Client: The target is a ferritin family protein from a Candidatus Woesearchaeota archaeon: MEKEFIEALKYALDFEIKGEKIYRSIAENSEDEFVKNTFNGLADDEVVHEKVIKEYMEGKADFSALQKVTLDPKRFFGTVTEEFKQRAKKHGAELKPFDTGIELEKQSIAYYKEQFGKAKTEEAKKFFEFLIKQEEFHLKTLQEAKDFLGDPENFYVEFERWSLEG

The starting design is an 87-residue minibinder: QLERIKRLIARLQRKINRVEEKLARVQKRIDENPGSPPGNEEDEEEASELQDELFDLQLKLFKAKLAYPVLEVKREEREEEKRERRQ

A model of the two together, with the target as the first chain:
């Protein structure tokens, strides 16, 4: 494993640790179950990424171990339907945590895309492509949650349009 | 409209389950056959395609489950408006 790749992995690990701590803190400080579930789910994913990056750096895991990490929307979604309905009625939702998360995910994605472009081996390219896919899912989750909380009526209009296309 | 979203959610969940089962089988083949480049490369590509499909399905399911309560609220608001006009 090249020295430059190892340095990139160390930096990626710092991104994941920072993200985990920020998302966990947001969840702990919120009284909103929707917000708590969203940010705890994101934090749990970051912990999985941290473990996989560490094991990869130590030679204990290969690329196939990364492909076993799955996205599971049940962490974001499986608990309280009535609370979602009450959230759809409210105005002036707490949106700043979502802006923080979106910014963090955009920074991580930009870095991982840069590393993908610089990668010299197929292994390194696949590794950063995996991280890009994971963080793009996080970004889209945060964006959809923010749209729902900020303007539920427009969220439904956009959903209906989108669902007809796909 | 609510029933249509419920049917969509059910269909998406069934598709997700099928893709997850298929991915698990492909992953098992990868685990059992390390170091067989032509065969493992084909299995790794299939796993990547299934993960992409799963990503899309899970996002669709997430959006549908958020959209359902929004539609409920809109219907309740229309019923409240009808009652207010009668008064």
């Amino acid at each position: 494993m090249e020295k430059e790749f190892i340095e990139a992995l160390k930096y990626a690990l710092d991104f994941e640790i920072k993200g985990e701590k920020i998302y966990r803190s947001i969840a702990e400080n919120s009284e909103d179950e929707f917000v708590k579930n969203t940010f705890n789910g994101l934090a749990d994913d970051e912990v999985v990424h941290e473990k996989v990056i560490k094991e990869y750096m130590e030679g204990k895991a290969d690329f196939s171990a990364l492909q076993k990490v799955t996205l599971d929307p049940k962490r974001f979604f499986g608990t309280v339907t009535e609370e979602f309905k009450q959230r759809a009625k409210k105005h002036g939702a707490e949106l700043k945590p979502f802006d923080t998360g979106i910014e963090l995910e955009k920074q991580s994605i930009a870095y991982y895309k840069e590393q993908f472009g610089k990668a010299k081996t197929e292994e390194a390219k696949k590794f950063f492509e995996f991280l890009i896919k994971q963080e793009e899912f996080h970004l889209k989750t945060l964006q959809e949650a923010k749209d729902f909380l900020g303007d539920p009526e427009n969220f439904y209009v956009e959903f209906e349009r989108w669902s007809l296309e796909g | 409209q609510l029933e249509r979203i419920k049917r969509l959610i059910a269909r998406l969940q069934r598709k997700i389950n099928r893709v997850e089962e298929k991915l698990a089988r492909v992953q098992k083949r990868i685990d059992e056959n390390p170091g067989s480049p032509p065969g493992n490369e084909e299995d790794e590509e299939e796993a990547s395609e299934l993960q992409d499909e799963l990503f899309d399905l899970q996002l669709k399911l997430f959006k549908a489950k958020l959209a359902y309560p929004v539609l409920e609220v809109k219907r309740e608001e229309r019923e409240e408006e009808k009652r207010e006009r009668r008064q």

Where do they meet?

Consultant: Mostly along the binder's second helix, which lies against the target's Phe77, Phe137, Phe148, Tyr156 and Phe159 and forms salt bridges with its Lys85, Lys133 and Glu144. All structures and outcomes here are computed predictions, untested by experiment.

Client: How does the first trial, V73A, alter recognition of the target?

Consultant: Predicted recognition worsens. Alanine still touches target Lys89, as valine does, but presumably covers less of it. The parent sequence, meaning the best design so far, stays as it is.

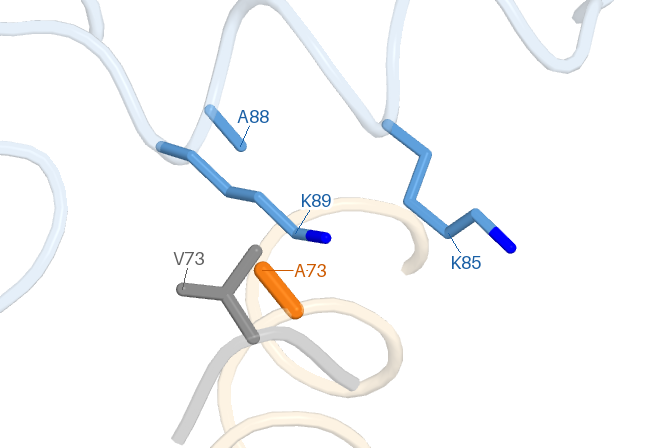
V73A is shown near target Lys85, Ala88 and Lys89, with the old side chain gray, the new one orange and target residues blue. The close-ups each come from a single predicted structure, whose polar contacts are dashed; the text follows the consensus of the predictions, so the two can differ.

Client: Would R4K with E72D help or hurt?

Consultant: Hurt, by the prediction. Binder position 4 loses a marginal contact with target Glu160, while Asp72 adds a salt bridge to target Lys85. These contacts don't explain the decline.

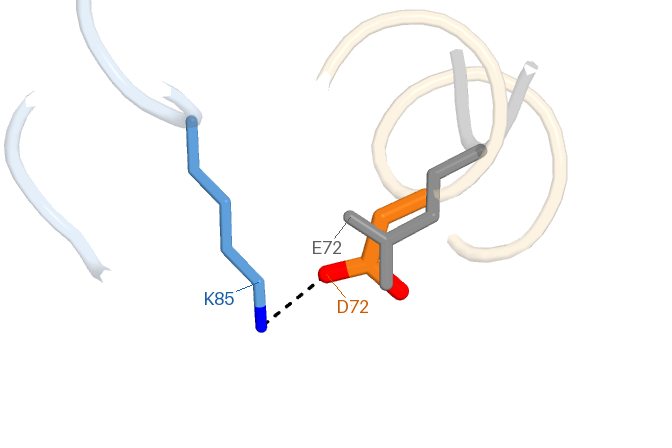
E72D is shown beside target Lys85.

Client: What happens to binding with F62Y and K74R?

Consultant: Predicted binding drops sharply, and the binder cannot be placed reliably. In the parent sequence, Lys74 only grazes target Tyr156, but Phe62 nestles against target Phe77, Thr141 and Glu144. Burying a hydroxyl there may be costly, though neither swap is isolated.

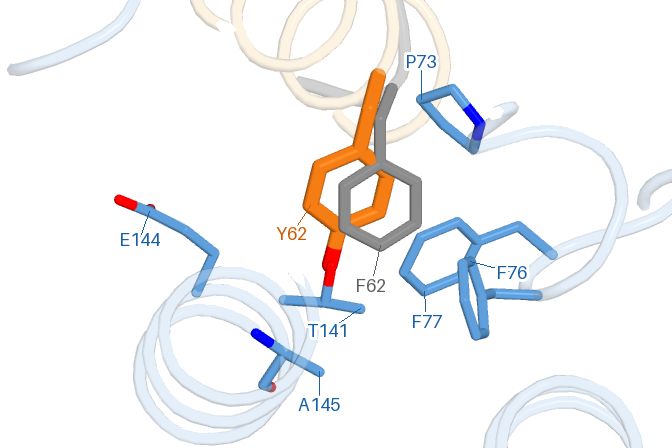
F62Y is shown among target Phe77, Thr141 and Glu144.

Client: How does F62K alone alter recognition?

Consultant: Modelled recognition worsens greatly, again with no dependable bound arrangement. Replacing the ring beside target Phe77 with a charged chain probably removes an important nonpolar anchor.

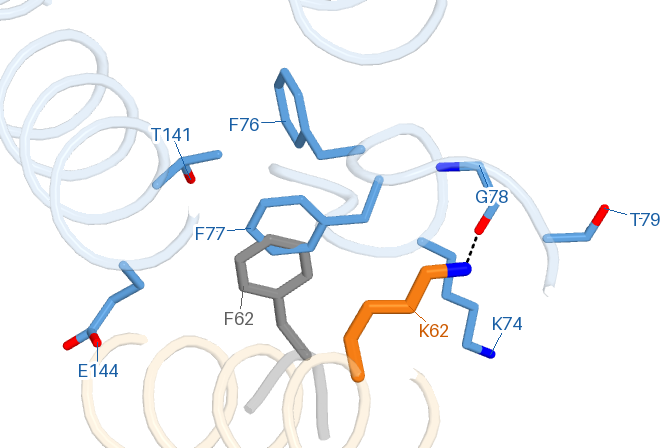
F62K is shown with target Phe76, Phe77, Thr141 and Glu144.

Client: Would L71M with E76N help?

Consultant: They are predicted to hurt. Binder Met71 keeps leucine's contact with target Tyr156, but Asn76 gives up the salt bridge to target Lys85, one plausible cost.

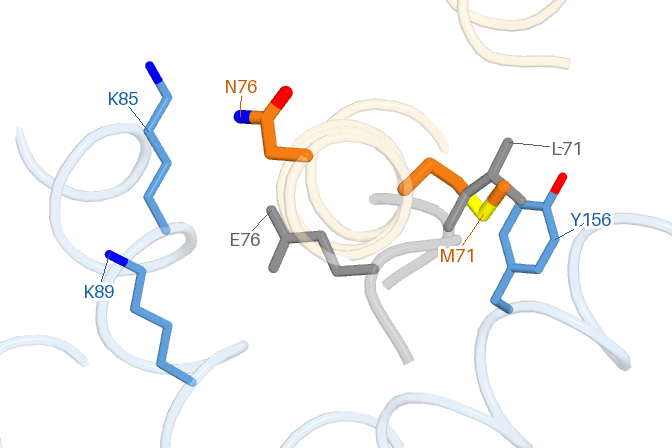
L71M and E76N are shown with target Lys85, Lys89 and Tyr156.

Client: What about binding with F62W and K63R?

Consultant: It is expected to go down. Binder Arg63 keeps the salt bridge to target Glu144 but leaves target Trp162. The bulkier Trp62 trades target Thr141 for Pro73, and binder Leu66 loses target Phe34 and Phe148, suggesting crowding.

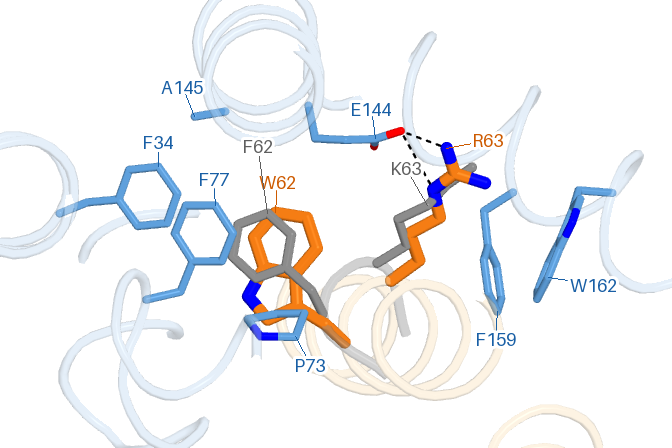
F62W and K63R are shown with target Pro73, Phe77, Glu144 and Trp162.

Client: How do D52P and L71E affect recognition?

Consultant: Predicted recognition is far worse, with no trustworthy placement. Proline removes the charge that pairs with target Lys133 and tends to break helices, while glutamate replaces a nonpolar partner of target Tyr156. Either could be responsible.

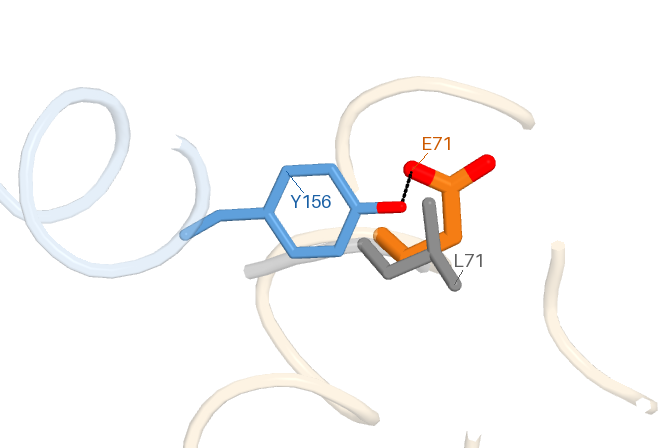
The binder's L71E is shown beside target Tyr156.

Client: Would Q1W with D52Q help or hurt?

Consultant: Hurt, as modelled. Binder Trp1 turns a glancing contact with target Glu160 into packing and a hydrogen bond. However, target Lys133 loses its salt bridge to binder position 52 and its hydrogen bond to binder Ser48, which may outweigh that.

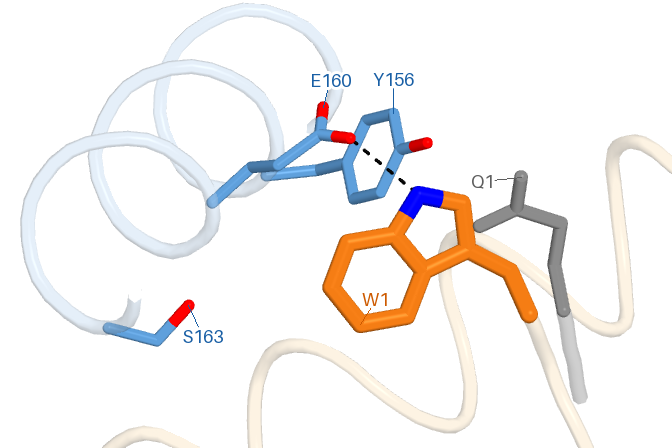
Q1W is shown near target Tyr156, Glu160 and Ser163.

Client: What happens to binding with F62L and E76M?

Consultant: Predicted binding stays about level, so neither swap is kept here. Leucine retains phenylalanine's contacts with target Phe77, Thr141 and Glu144, suggesting the ring is dispensable. Binder Met76 merely brushes target Lys85, without the salt bridge.

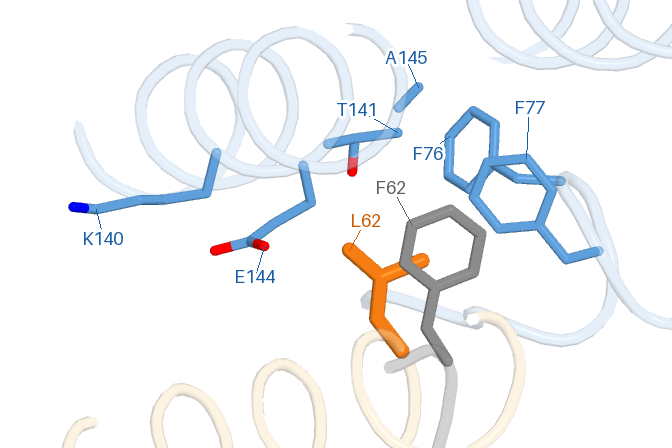
F62L is shown among target Phe77, Thr141 and Glu144.

Client: How do E44R and A67L alter recognition?

Consultant: It worsens in the prediction. Binder Leu67 reaches beyond alanine's partner, target Phe159, to Phe155 and Tyr156. But Arg44 forfeits a salt bridge with target Lys126 and a backbone hydrogen bond to target Gln67, so the charge reversal may be the cost.

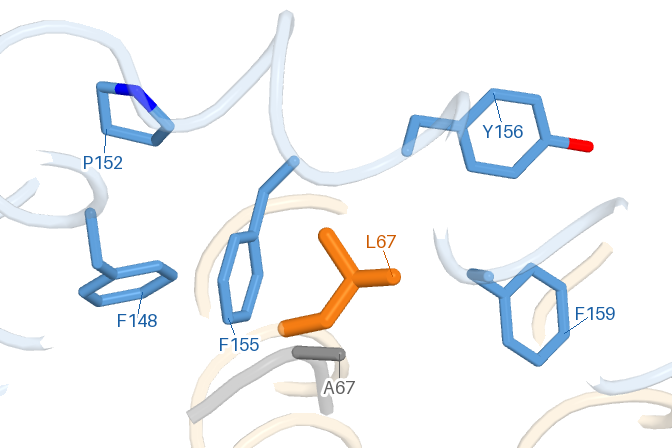
A67L is shown with target Phe155, Tyr156 and Phe159.

Client: Would D52N with F62L help or hurt?

Consultant: They are predicted to help, and both enter the parent sequence. Binder Asn52 replaces the salt bridge to target Lys133 with a hydrogen bond, Leu62 keeps phenylalanine's partners, and neighbouring Leu61 gains target Pro73. The earlier level result with F62L hints that Asn52 matters, but that trial also changed position 76.

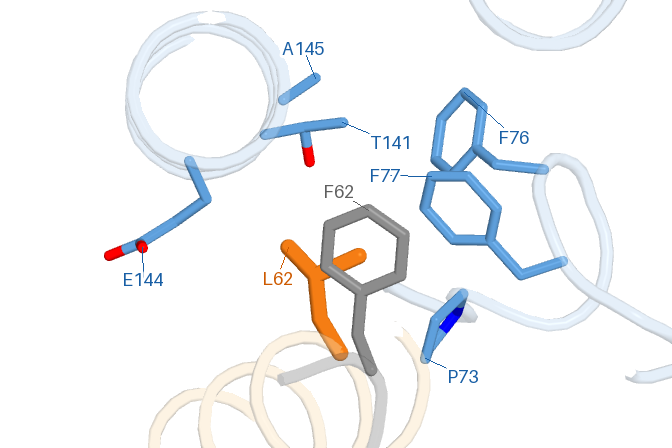
F62L is shown with target Pro73, Phe77, Thr141 and Glu144.

Client: What happens to binding with L66M and P69G?

Consultant: Computed binding goes up, and both carry forward. Binder Met66 keeps target Phe77, Phe148 and Phe155 while exchanging Phe34 and Glu144 for Phe84 and Ala145. Gly69 largely gives up proline's contacts with target Phe84 and Lys85. Flexible methionine may fit this aromatic pocket better, or removing proline may relax the helix.

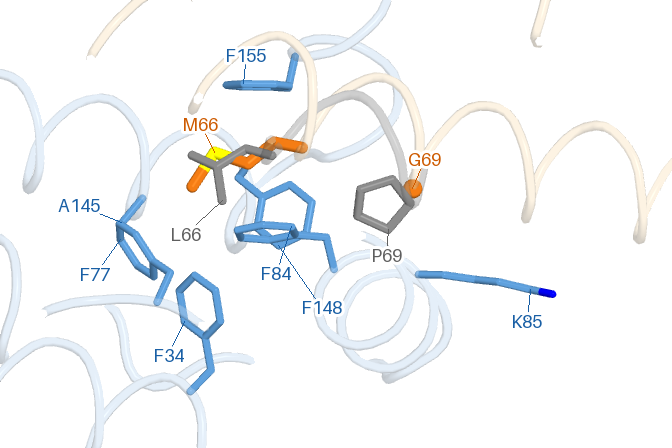
L66M and P69G are shown with target Phe84, Lys85, Ala145, Phe148 and Phe155.

Client: How does Q27F alter recognition?

Consultant: Predicted recognition improves, and the swap is kept. On the binder's first helix, glutamine touches target Lys68, whereas phenylalanine spans target Gln67, Lys68 and Leu71. Binder Ile30 also gains target Ser64. This lone swap earns the credit, probably by burying more nonpolar surface.

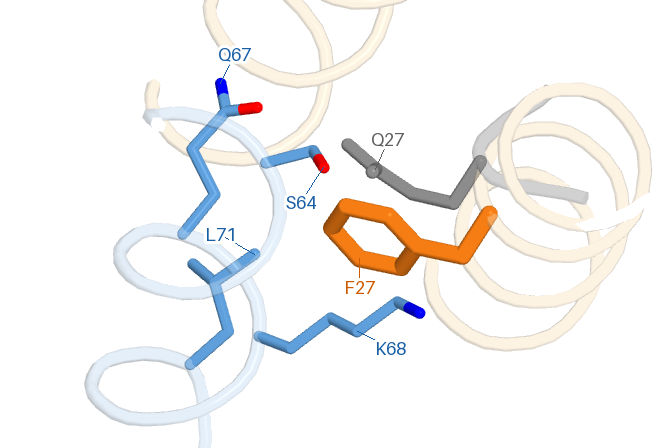
Q27F is shown with target Ser64, Gln67, Lys68 and Leu71.

Client: Would L54K with M66W help or hurt?

Consultant: Hurt badly, by the prediction. Binder position 54 goes from no lasting contact to skimming target Thr70. Trp66 keeps methionine's partners and adds target Glu144, but binder Leu62 loses target Phe84 and binder Lys65 loses target Thr81. The large ring may wedge its neighbours away, though the lysine could contribute.

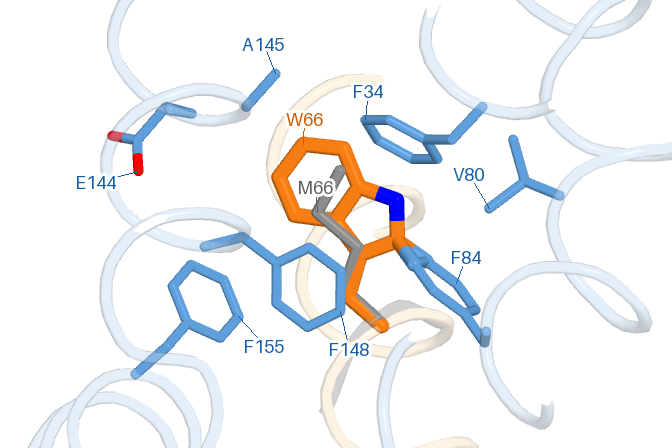
M66W is shown among target Phe34, Phe84, Glu144, Phe148 and Phe155.

Client: What happens to binding with L54F and L62V?

Consultant: It is expected to fall. Binder Phe54 gains target Thr70, but Val62 holds only target Phe77, where leucine also reaches Phe84. Valine may be too short, and it suits helices less well.

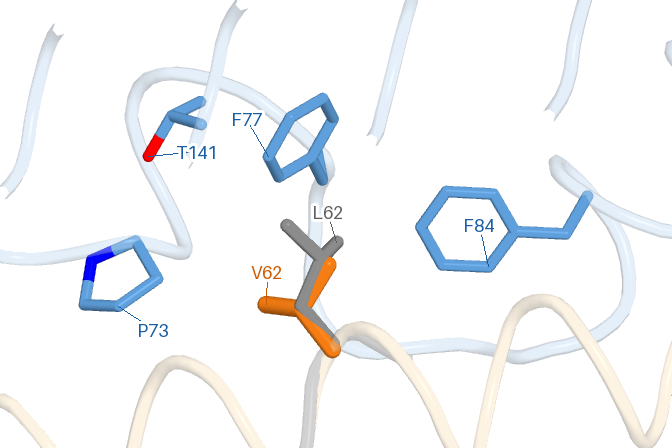
L62V is shown near target Phe77 and Phe84.

Client: How do L62E and V70W alter recognition?

Consultant: Modelled recognition worsens greatly. Binder Glu62 loses target Phe84 and sets a charge against target Phe77, while Trp70 trades target Phe148 for Glu153. A buried charge would fit the F62K result, but both swaps may matter.

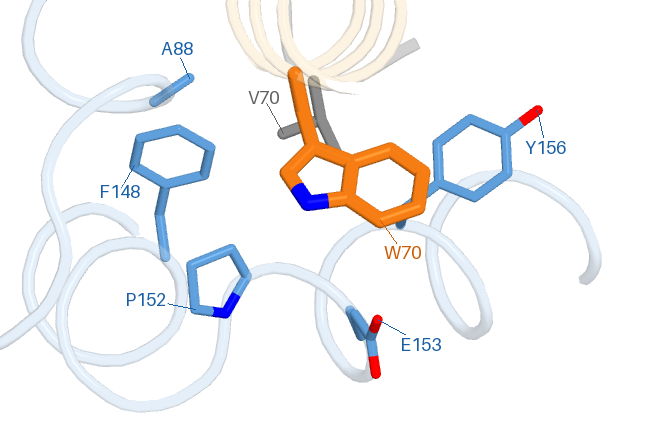
V70W is shown with target Phe148, Pro152, Glu153 and Tyr156.

Client: Would Q51I with K74M help or hurt?

Consultant: Help, as predicted, and both are kept. Binder Ile51 exchanges glutamine's contact with target Leu71 for target Gln67, Thr70 and Phe130. Met74 rests on target Glu153 and Tyr156, where lysine has no stable partner. Both plausibly extend the nonpolar contact surface.

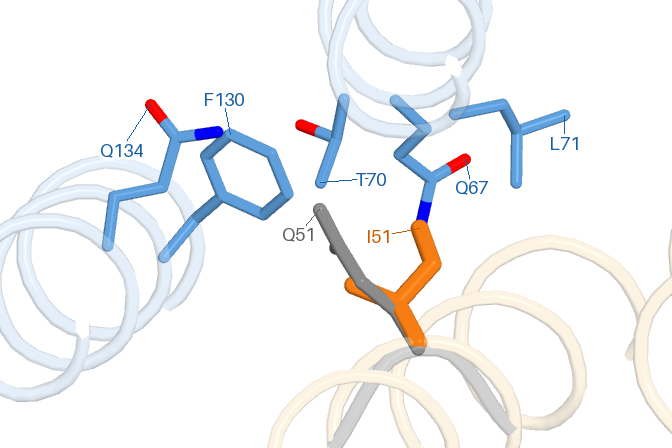
Q51I is shown with target Gln67, Thr70, Leu71 and Phe130.

Client: Which design comes out best overall?

Consultant: The one carrying Q27F, Q51I, D52N, F62L, L66M, P69G and K74M, predicted to be far better than the start, with a confidently modelled interface: QLERIKRLIARLQRKINRVEEKLARVFKRIDENPGSPPGNEEDEEEASELINELFDLQLKLLKAKMAYGVLEVMREEREEEKRERRQ

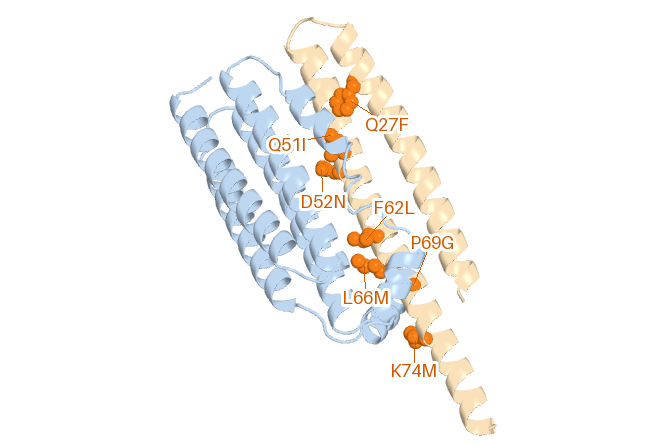
The whole final complex is shown with the target pale blue, the binder pale orange and side chains that differ from the start as orange spheres.

Client: So what does this target want from a binder?

Consultant: The predictions favor a helix presenting medium-sized nonpolar side chains to the target's aromatic patch. Binder Leu62 meets target Phe77 and Phe84, binder Met66 sits among target Phe34, Phe148 and Phe155, and binder Val70, Leu71 and Met74 cover target Tyr156. At the other end, they favor binder Phe27 and Ile51 around target Gln67, although among the kept swaps only Q27F is tested alone.

They also favor keeping polar partners for the target's charges: acidic binder residues 44 and 76 for target Lys126 and Lys85, binder Lys63 for target Glu144, and binder Asn52 near target Lys133.

They disfavor charge at binder position 62 most clearly. On the weaker evidence of paired swaps, they also disfavor tyrosine or valine there, tryptophan at 62, 66 or 70, proline at 52, glutamate at 71 and arginine at 44. Fit appears to matter more than bulk, since several designs with larger side chains gain contacts yet fare worse.